Designing a minibinder against a DUF1841 domain-containing protein

The target is a DUF1841 domain-containing protein from unclassified Nitrospirota.

Target sequence: MLFDKDNQWRFTTIAKRRLETGNLEGDDALISAAMDLHPELDAMWDLGELSATPQEVNGTVVNPFIHTALHVLIEKQLLDKSPPEAVETLNVLTGRGADRHEAVHAIAAVYAELYFTSFRRGQSFEETSYIELLRQLVVSPE

Starting binder sequence: MEEEIEELEEEFQEEAEEYEQETEEDMEEAKEETGDEEEIEEIERFFLMMFAAYREFKIRKFRMFLKRLRARQ

A model of the two together, with the target as the first chain:
């Protein structure tokens, strides 16, 4: 699972390798690219297991691992166009003037809310619910 | 407009507080279903980890919504 301890260790390993001479391919390259967008988290990867705990970064509380993992997850949806509604949502938000990075964060917020809510209730993550929430995200608040 | 934004911020804060309370209740319920201290610690870790991430992204989404609202003609 993307959010488990094995995957957290992968992220801390990639954080080191991206600063060294190794080649990164596939999902590892996506992880490295997400880290490039968040230089404020660079020091957090040195914390080992604590990089998956809430940390104060520039006055905001951030879980470095989960933040970055959600970013990668949304970028994979966009790359695969699956669900296509993720691409449609990104295009609507950016077409209204939102910064792409912040639009990805807004989509990640929808995913995280549904994922965590489903987890809390012992329910499976339902893609149809995710798609509906994405549609609500772009509806004008009137 | 400032009154409307203030009301939306208050509603957001109230919803966030309700969600946090529900999360604490659900976490305690999950912990009660096991007697294993290692499993209890993992449940706490996971709930706190995910809640903090959820809150961060929820705030980011709300700020984008307010920017859109302020930009309307």
């Amino acid at each position: 699972m993307l959010f488990d301890k094995d995957n957290q260790w992968r992220f801390t390993t990639i954080a080191k390798r991206r600063l060294e001479t190794g080649n990164l391919e596939g999902d590892d390259a996506l992880i490295s690219a997400a880290m490039d967008l968040h230089p404020e988290l660079d020091a957090m990867w040195d914390l080992g297991e604590l990089s998956a705990t809430p940390q104060e970064v520039n006055g905001t509380v951030v879980n470095p691992f989960i933040h970055t993992a959600l970013h990668v997850l949304i970028e994979k949806q966009l790359l695969d166009k699956s669900p296509p509604e993720a691409v449609e949502t990104l295009n609507v938000l950016t077409g209204r003037g939102a910064d792409r990075h912040e639009a990805v964060h807004a989509i990640a917020a929808v995913y995280a809310e549904l994922y965590f809510t489903s987890f809390r209730r012992g329910q499976s993550f339902e893609e149809t619910s995710y798609i509906e929430l994405l549609r609500q995200l772009v509806v004008s608040p009137e | 407009m400032e009154e409307e934004i203030e009301e939306l911020e208050e509603e957001f804060q109230e919803e966030a507080e309700e969600y946090e309370q529900e999360t604490e209740e659900d976490m305690e319920e999950a912990k009660e279903e096991t007697g294993d201290e290692e499993e209890i610690e993992e449940i706490e870790r996971f709930f706190l980890m995910m809640f903090a991430a959820y809150r961060e992204f929820k705030i980011r989404k709300f700020r984008m919504f307010l920017k859109r609202l302020r930009a309307r003609q």

Every structure and outcome here is computed, with effects on binding assessed from modelled complexes and not from measurements.

1. What does Phe57Gly + Lys61Trp do in the binder's second helix? Predicted affinity decreases sharply. Phe57 originally rests against target His67, Leu70, His105, Ala108 and Ala109, while Lys61 lies on target Ala109 and Leu137 and forms a salt bridge with Glu113. The variant cannot be placed reliably. Glycine removes the ring and tends to weaken helices, and tryptophan trades charge for bulk, so either could be responsible.

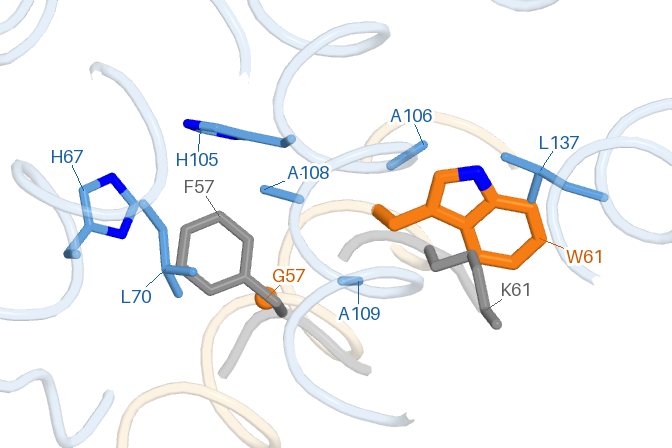
Phe57Gly + Lys61Trp near target His67, Leu70, His105, Ala109 and Leu137, with old side chains gray, new ones orange and target residues blue. Each close-up shows one of several predicted models, with close polar atoms joined by dashes; only those that persist from model to model count as bonds in the text.

2. How does the binder fare with Phe51His + Lys61His? It is a poorer predicted binder, with no dependable pose. In the starting design, Phe51 meets target Phe116 and Lys61 reaches target Glu113. Histidine is more polar than phenylalanine, and shorter than lysine and mostly uncharged, so it may serve neither role well.

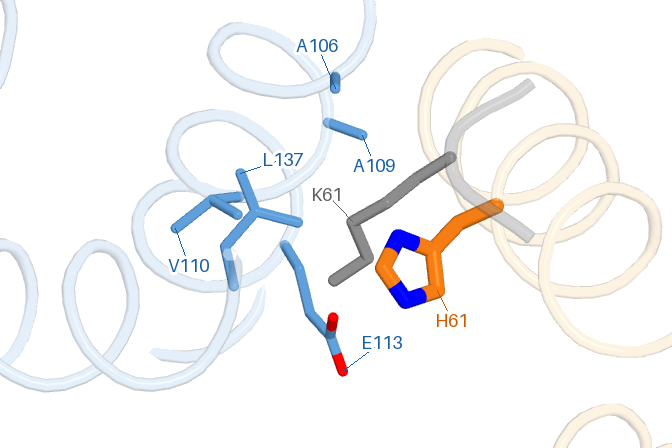
Lys61His beside target Ala106, Ala109, Glu113 and Leu137.

3. What follows from Phe47Tyr, also in the second helix? The predicted effect is negative. Phe47 nestles against target Phe116, Phe119 and Arg120. Tyrosine adds only a hydroxyl, which might be awkward among these rings in this design, but its position is too uncertain to tell.

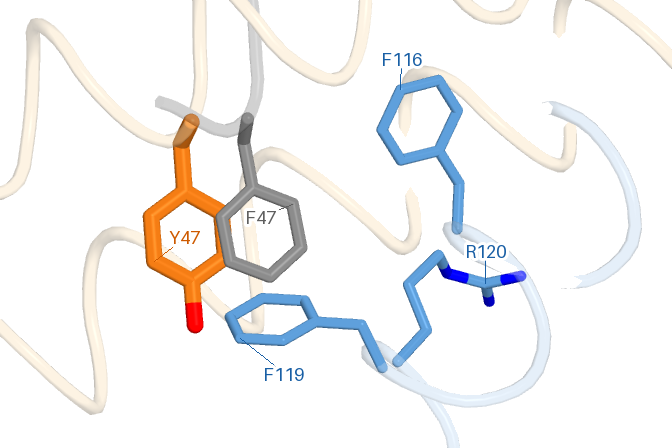
Phe47Tyr with target Phe116, Phe119 and Arg120.

4. What happens with Glu56Phe? Predicted affinity decreases. Glu56 touches target Val62 and His67 and makes a hydrogen bond to the histidine. A phenyl ring cannot supply that bond, a plausible reason for the decline, although no clear binding arrangement emerges to confirm it.

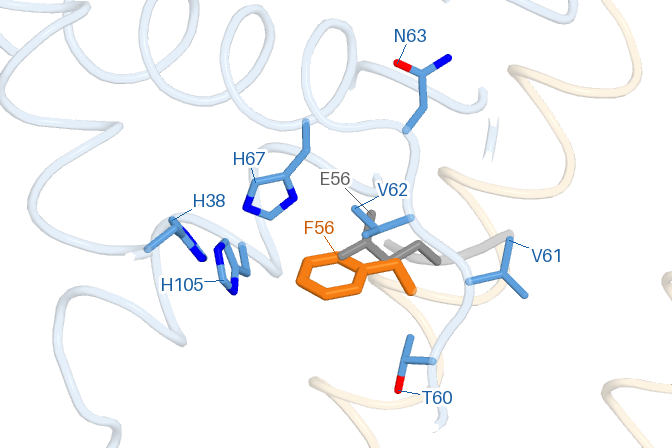
Glu56Phe near target His38, Val62, Asn63 and His67.

5. What is the effect of Arg72Glu, near the binder's C-terminus? The predicted effect is positive, and this design becomes the running best. Arg72 only grazes target Pro141 and Glu142, and the glutamate has no lasting contact with the target. The contacts do not explain the gain.

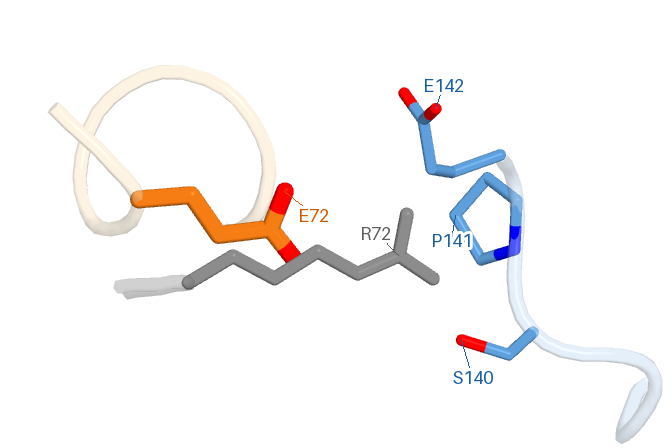
Arg72Glu near target Ser140, Pro141 and Glu142.

6. How does Phe47Tyr behave with Glu72 in place? This too is a poorer predicted binder than the running best. Phe47 here leans on target Phe116 and Phe119, whereas the tyrosine variant again lacks a trustworthy pose. The distant charge reversal has not made the hydroxyl acceptable.

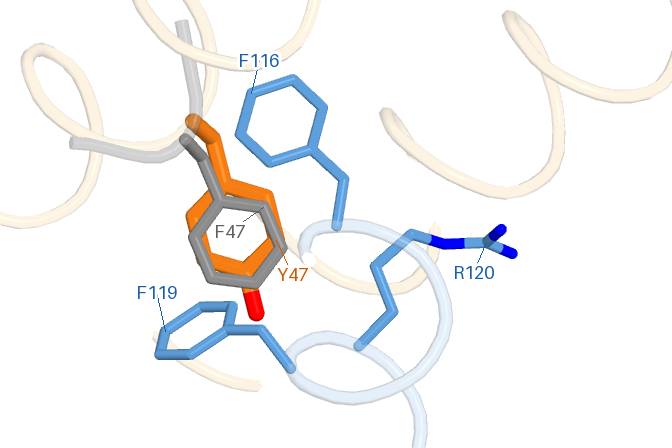
Phe47Tyr beside target Phe116, Phe119 and Arg120.

7. What comes of Phe51Arg + Lys58Arg? The predicted effect is strongly negative, and the binder's placement becomes uncertain. Before the change, Phe51 contacts target Phe116 and Lys58 pairs with target Glu113. Arginine keeps the charge at 58 but puts a new one at a hydrophobic contact at 51. The latter seems the harsher replacement, though neither is tested alone.

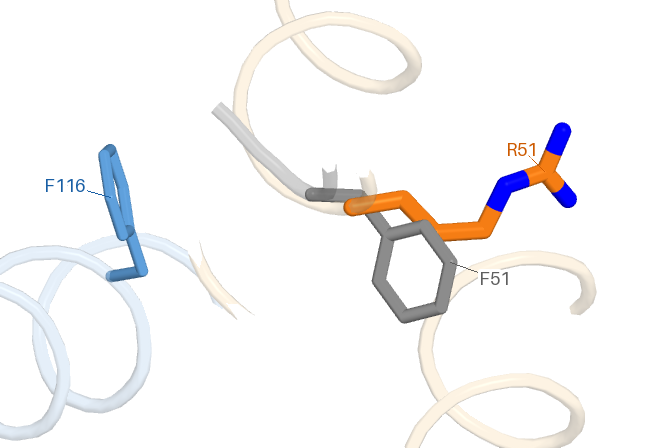
Phe51Arg next to target Phe116.

8. What does Glu22Gln do in the binder's first helix? Predicted affinity decreases. Glu22 forms a salt bridge with target Arg120, and glutamine has a similar shape without the charge. Losing that attraction probably matters in this design, though the variant's own contacts cannot be read with confidence.

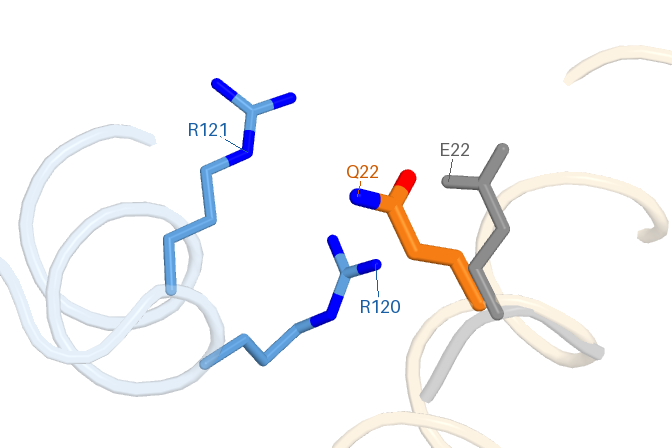
Glu22Gln, laid onto the earlier design's pose, with target Arg120 and Arg121.

9. How does Arg68Leu, late in the second helix, change the prediction? Predicted affinity increases greatly, making this the running best. Arg68 sits close to target Arg96, one positive charge beside another, while leucine settles against target Arg96, Gly97 and Ala98. Nearby, binder Lys61, Met64 and Phe65 gain contacts with target Ala106, Ala98 and Glu142 respectively, although binder Tyr54 loses target Phe116. Swapping repulsion for nonpolar packing likely lets this end of the helix fit more closely.

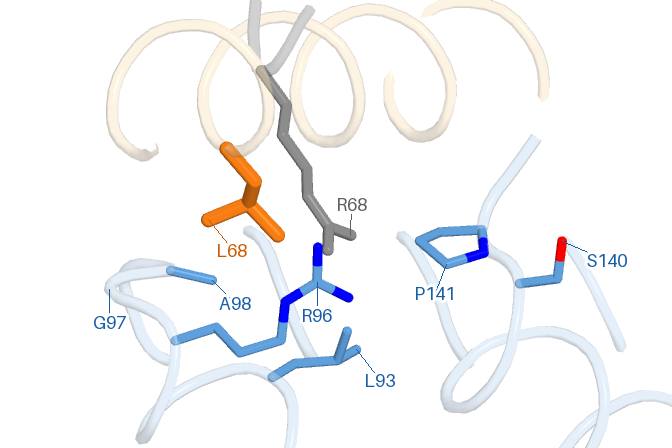
Arg68Leu with target Leu93, Arg96, Gly97 and Ala98.

10. What about Thr23Ser in the first helix? The result is a poorer predicted binder. Both side chains touch target Phe116, but serine lacks threonine's methyl group and presumably covers the ring less well. Elsewhere, binder Lys58 loses its salt bridge to target Glu113, binder Tyr19 gains a hydrogen bond to that residue's backbone, and binder Phe65 shifts from target Glu142 to Leu93.

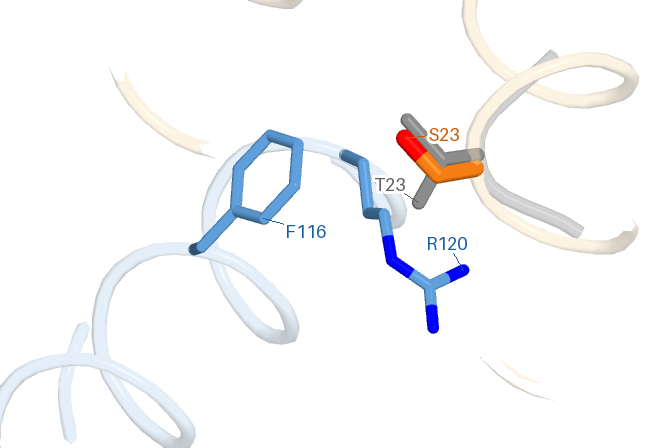
Thr23Ser beside target Phe116 and Arg120.

11. Where does Tyr19Phe + Phe47Tyr lead? Predicted affinity decreases by a large margin. Tyr19, in the first helix, lies against target Phe116 and Arg120 and hydrogen-bonds to Thr117, including its backbone. Phenylalanine keeps only the Phe116 contact, while Tyr47 retains the partners of Phe47. Binder Tyr54 regains target Phe116, but the Asp26 packing on target Arg120 and the Lys58 bridge to target Glu113 disappear. The lost hydrogen bonds may contribute, though Phe47Tyr has already been unfavorable alone.

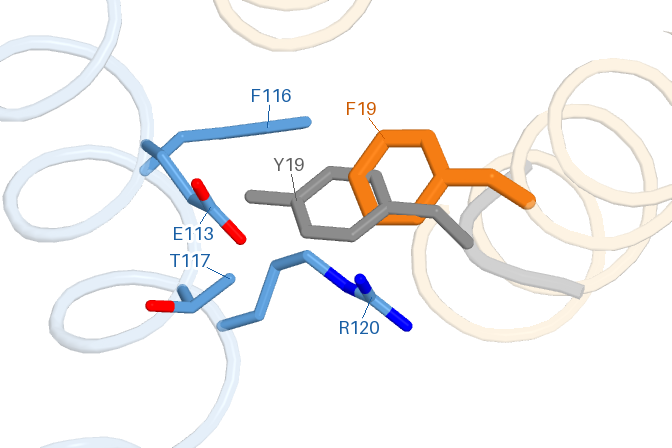
Tyr19Phe with target Glu113, Phe116, Thr117 and Arg120.

12. How does Glu56Gln + Lys58Asp turn out? It is a much poorer predicted binder, with no well-defined pose. Glu56 had a hydrogen bond to target His67, and Lys58 a salt bridge to target Glu113. Glutamine can still form hydrogen bonds but is neutral, and aspartate would put a negative charge near that target glutamate. Repulsion is a reasonable suspect, but the two effects cannot be separated.

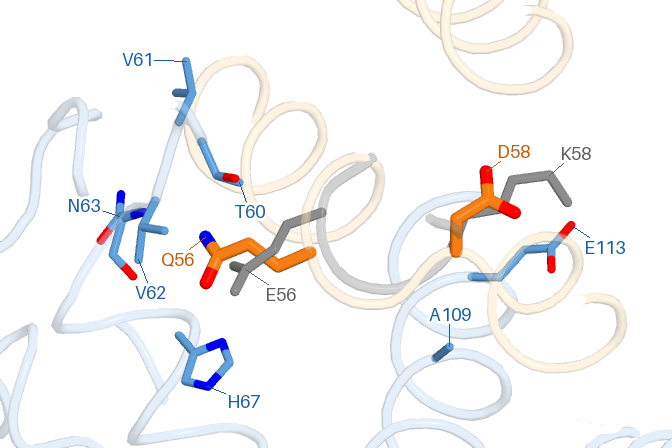
Glu56Gln + Lys58Asp near target Val62, His67, Ala109 and Glu113.

13. What results from Lys61Arg? The predicted effect is negative. Lysine in the running best lies along target Ala106, Ala109 and Leu137, and arginine keeps these contacts while adding a salt bridge to target Glu113. Binder Phe65 also moves from target Glu142 to Leu93. The contacts leave the decline unexplained, and show that an extra salt bridge need not improve a prediction.

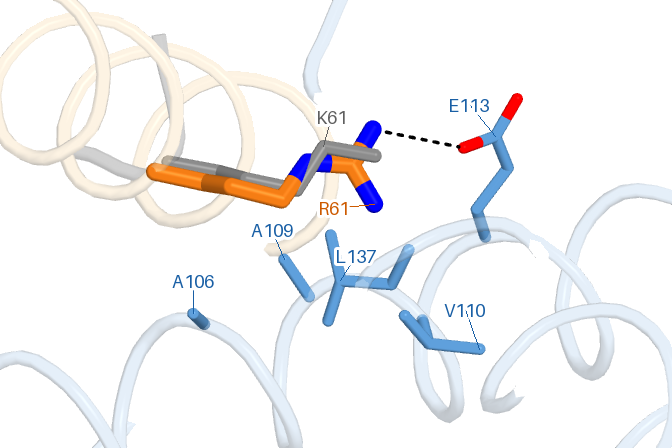
Lys61Arg with target Ala106, Ala109, Glu113 and Leu137.

14. What does Thr23Val + Tyr54Val do, with a replacement in each helix? This is a better predicted binder and becomes the running best. Val23 keeps threonine's contact with target Phe116 and adds Arg120. Where Tyr54 rested only on target Glu113, Val54 meets Ala112, Glu113 and Phe116. Binder Lys58 gains packing on target Glu113 and binder Phe65 on target Leu93, while binder Tyr19 gives up its packing on target Phe116 and its hydrogen bonds to Thr117. Compact nonpolar side chains seem to suit the surface around Phe116, but neither valine can be credited alone.

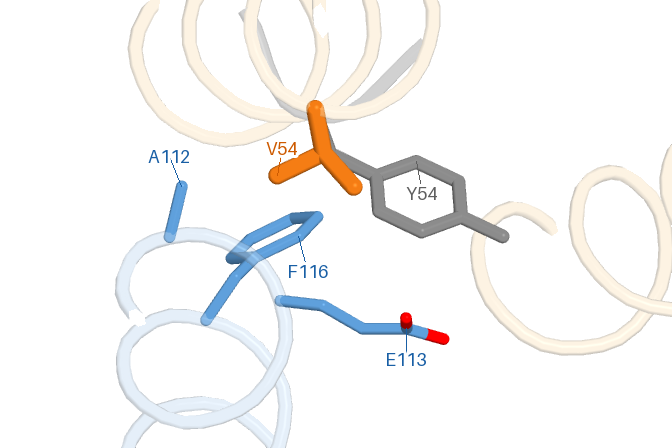
Tyr54Val with target Ala112, Glu113 and Phe116.

15. How does Glu22Gln fare alongside the two valines? Predicted affinity is essentially unchanged, and the running best stays. Glu22 now merely brushes target Arg120 and Arg121, and glutamine likewise brushes Arg120. With no salt bridge left to lose, the charge appears to matter less than in design 8.

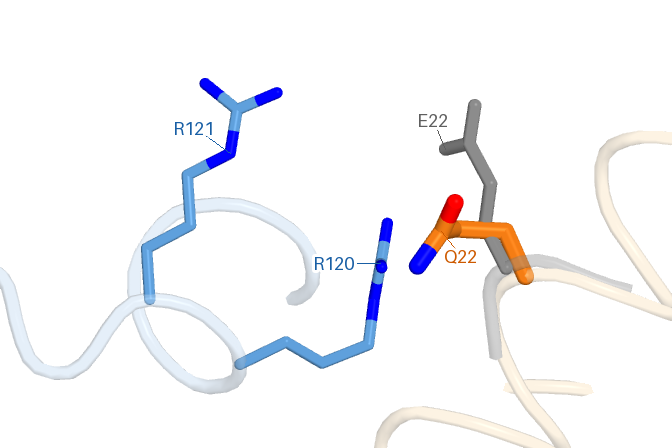
Glu22Gln near target Arg120 and Arg121.

16. What does Tyr19Phe do on its own? The predicted effect is neutral, so it is not kept. Tyr19 has only glancing contact with target Glu113, Phe116 and Arg120, while phenylalanine packs against Phe116. The hydroxyl no longer bonds to target Thr117, which may be why removing it costs little.

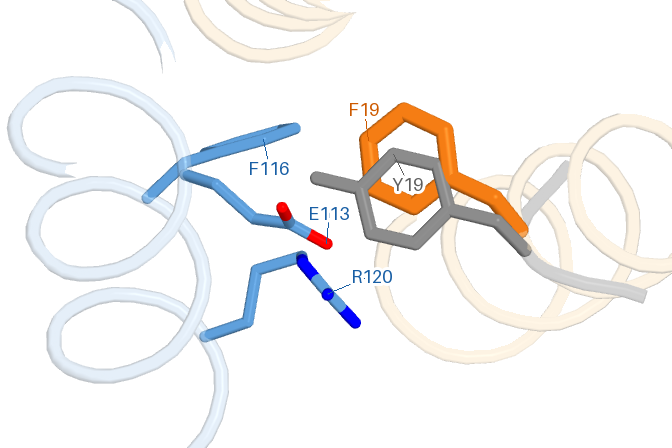
Tyr19Phe beside target Glu113, Phe116 and Arg120.

17. What happens when Tyr19Phe + Phe47Tyr is applied to this running best? Predicted affinity stays about level, and the pair is not adopted. Phe19 again rests on target Phe116, and Tyr47 preserves the contacts with target Phe116, Phe119 and Arg120. The contrast with design 11 may partly reflect Tyr19 having no hydrogen bonds to lose, but the contacts do not show why Tyr47 is now tolerated.

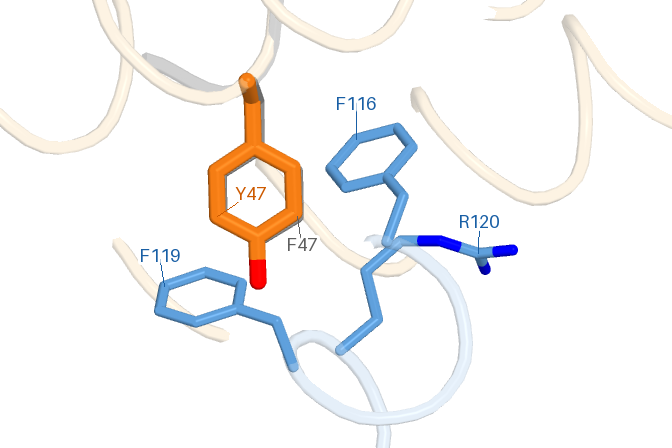
Phe47Tyr against target Phe116, Phe119 and Arg120.

18. What is the outcome of Lys58Tyr? Predicted affinity decreases. Lys58 both lies against target Glu113 and forms a salt bridge with it, whereas tyrosine makes only a faint contact with target Ala109. Losing both packing and charge pairing is the likely cause.

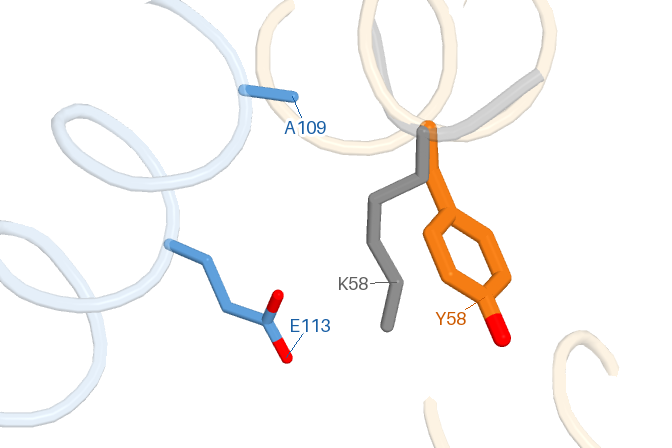
Lys58Tyr near target Ala109 and Glu113.

19. How does Glu7Arg + Lys61Arg compare? It is neither a better nor a poorer predicted binder, and the running best stands. Position 7, in the first helix, has no stable target contact with either side chain. Arg61 lies on target Ala106, Ala109 and Leu137 just as lysine does, this time without a bridge to Glu113. The similar contacts fit the similar result.

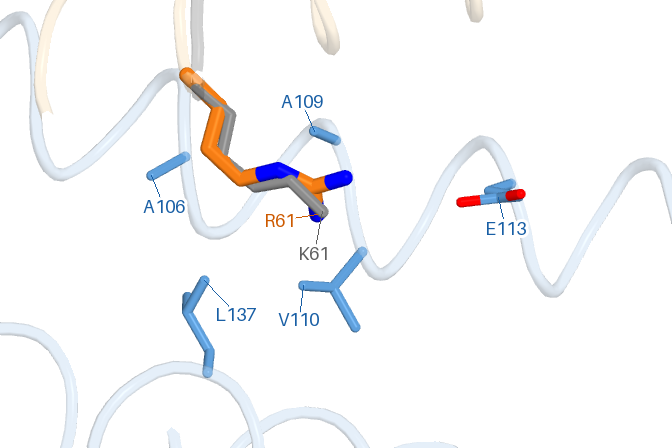
Lys61Arg beside target Ala106, Ala109, Glu113 and Leu137.

The best design overall is design 14, which carries Thr23Val + Tyr54Val + Arg68Leu + Arg72Glu. It is a much better predicted binder than the start, and its interface is modelled with confidence.

Final binder sequence: MEEEIEELEEEFQEEAEEYEQEVEEDMEEAKEETGDEEEIEEIERFFLMMFAAVREFKIRKFRMFLKLLRAEQ

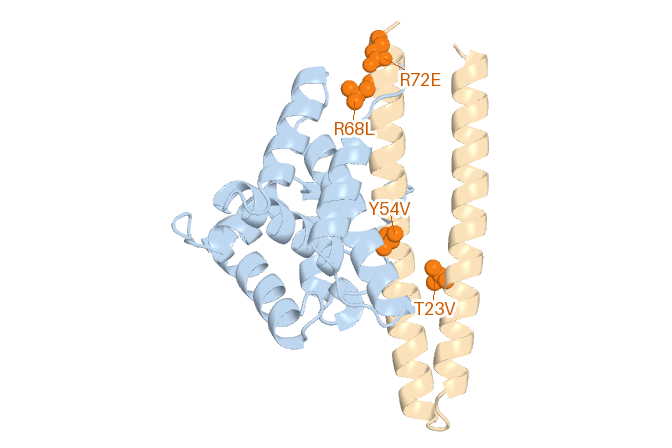
The whole final complex, with the target pale blue, the binder pale orange and side chains that differ from the start as orange spheres.

So what does this target want from a binder? The predictions favor a long, largely nonpolar helical face. At one end, binder Phe46, Phe47 and Met50 cover the aromatic patch of target Phe3, Tyr115, Phe116 and Phe119, with valines at 23 and 54, favored as a pair, flanking Phe116. In the middle, binder Met49 and Ala53 meet target Ile66, and Phe57 sits among target His67, Leu70, His105, Ala108 and Ala109. At the other end, binder Met64 and Phe65 reach target Leu93, and a nonpolar leucine at 68 suits the turn around target Arg96.

Around this core, the models favor keeping binder Glu56 for target His67, Lys58 for target Glu113, and Lys61 along target Ala106, Ala109 and Leu137. Binder Asp26 and Lys67 also pair with target Arg120 and Glu102, though neither is varied. Glutamate is preferred to arginine at binder position 72, for no evident structural reason.

The predictions argue against a positive charge at binder position 68, serine at 23, and aromatic rings at 56 or 58. Designs that strip the ring from 57, make 51 polar or make 58 acidic also do poorly, though each carries a second replacement. Phe19, Gln22, Tyr47 and Arg61 in the binder appear only in neutral or unfavorable designs, so their predicted cost needs checking whenever the surrounding interface changes.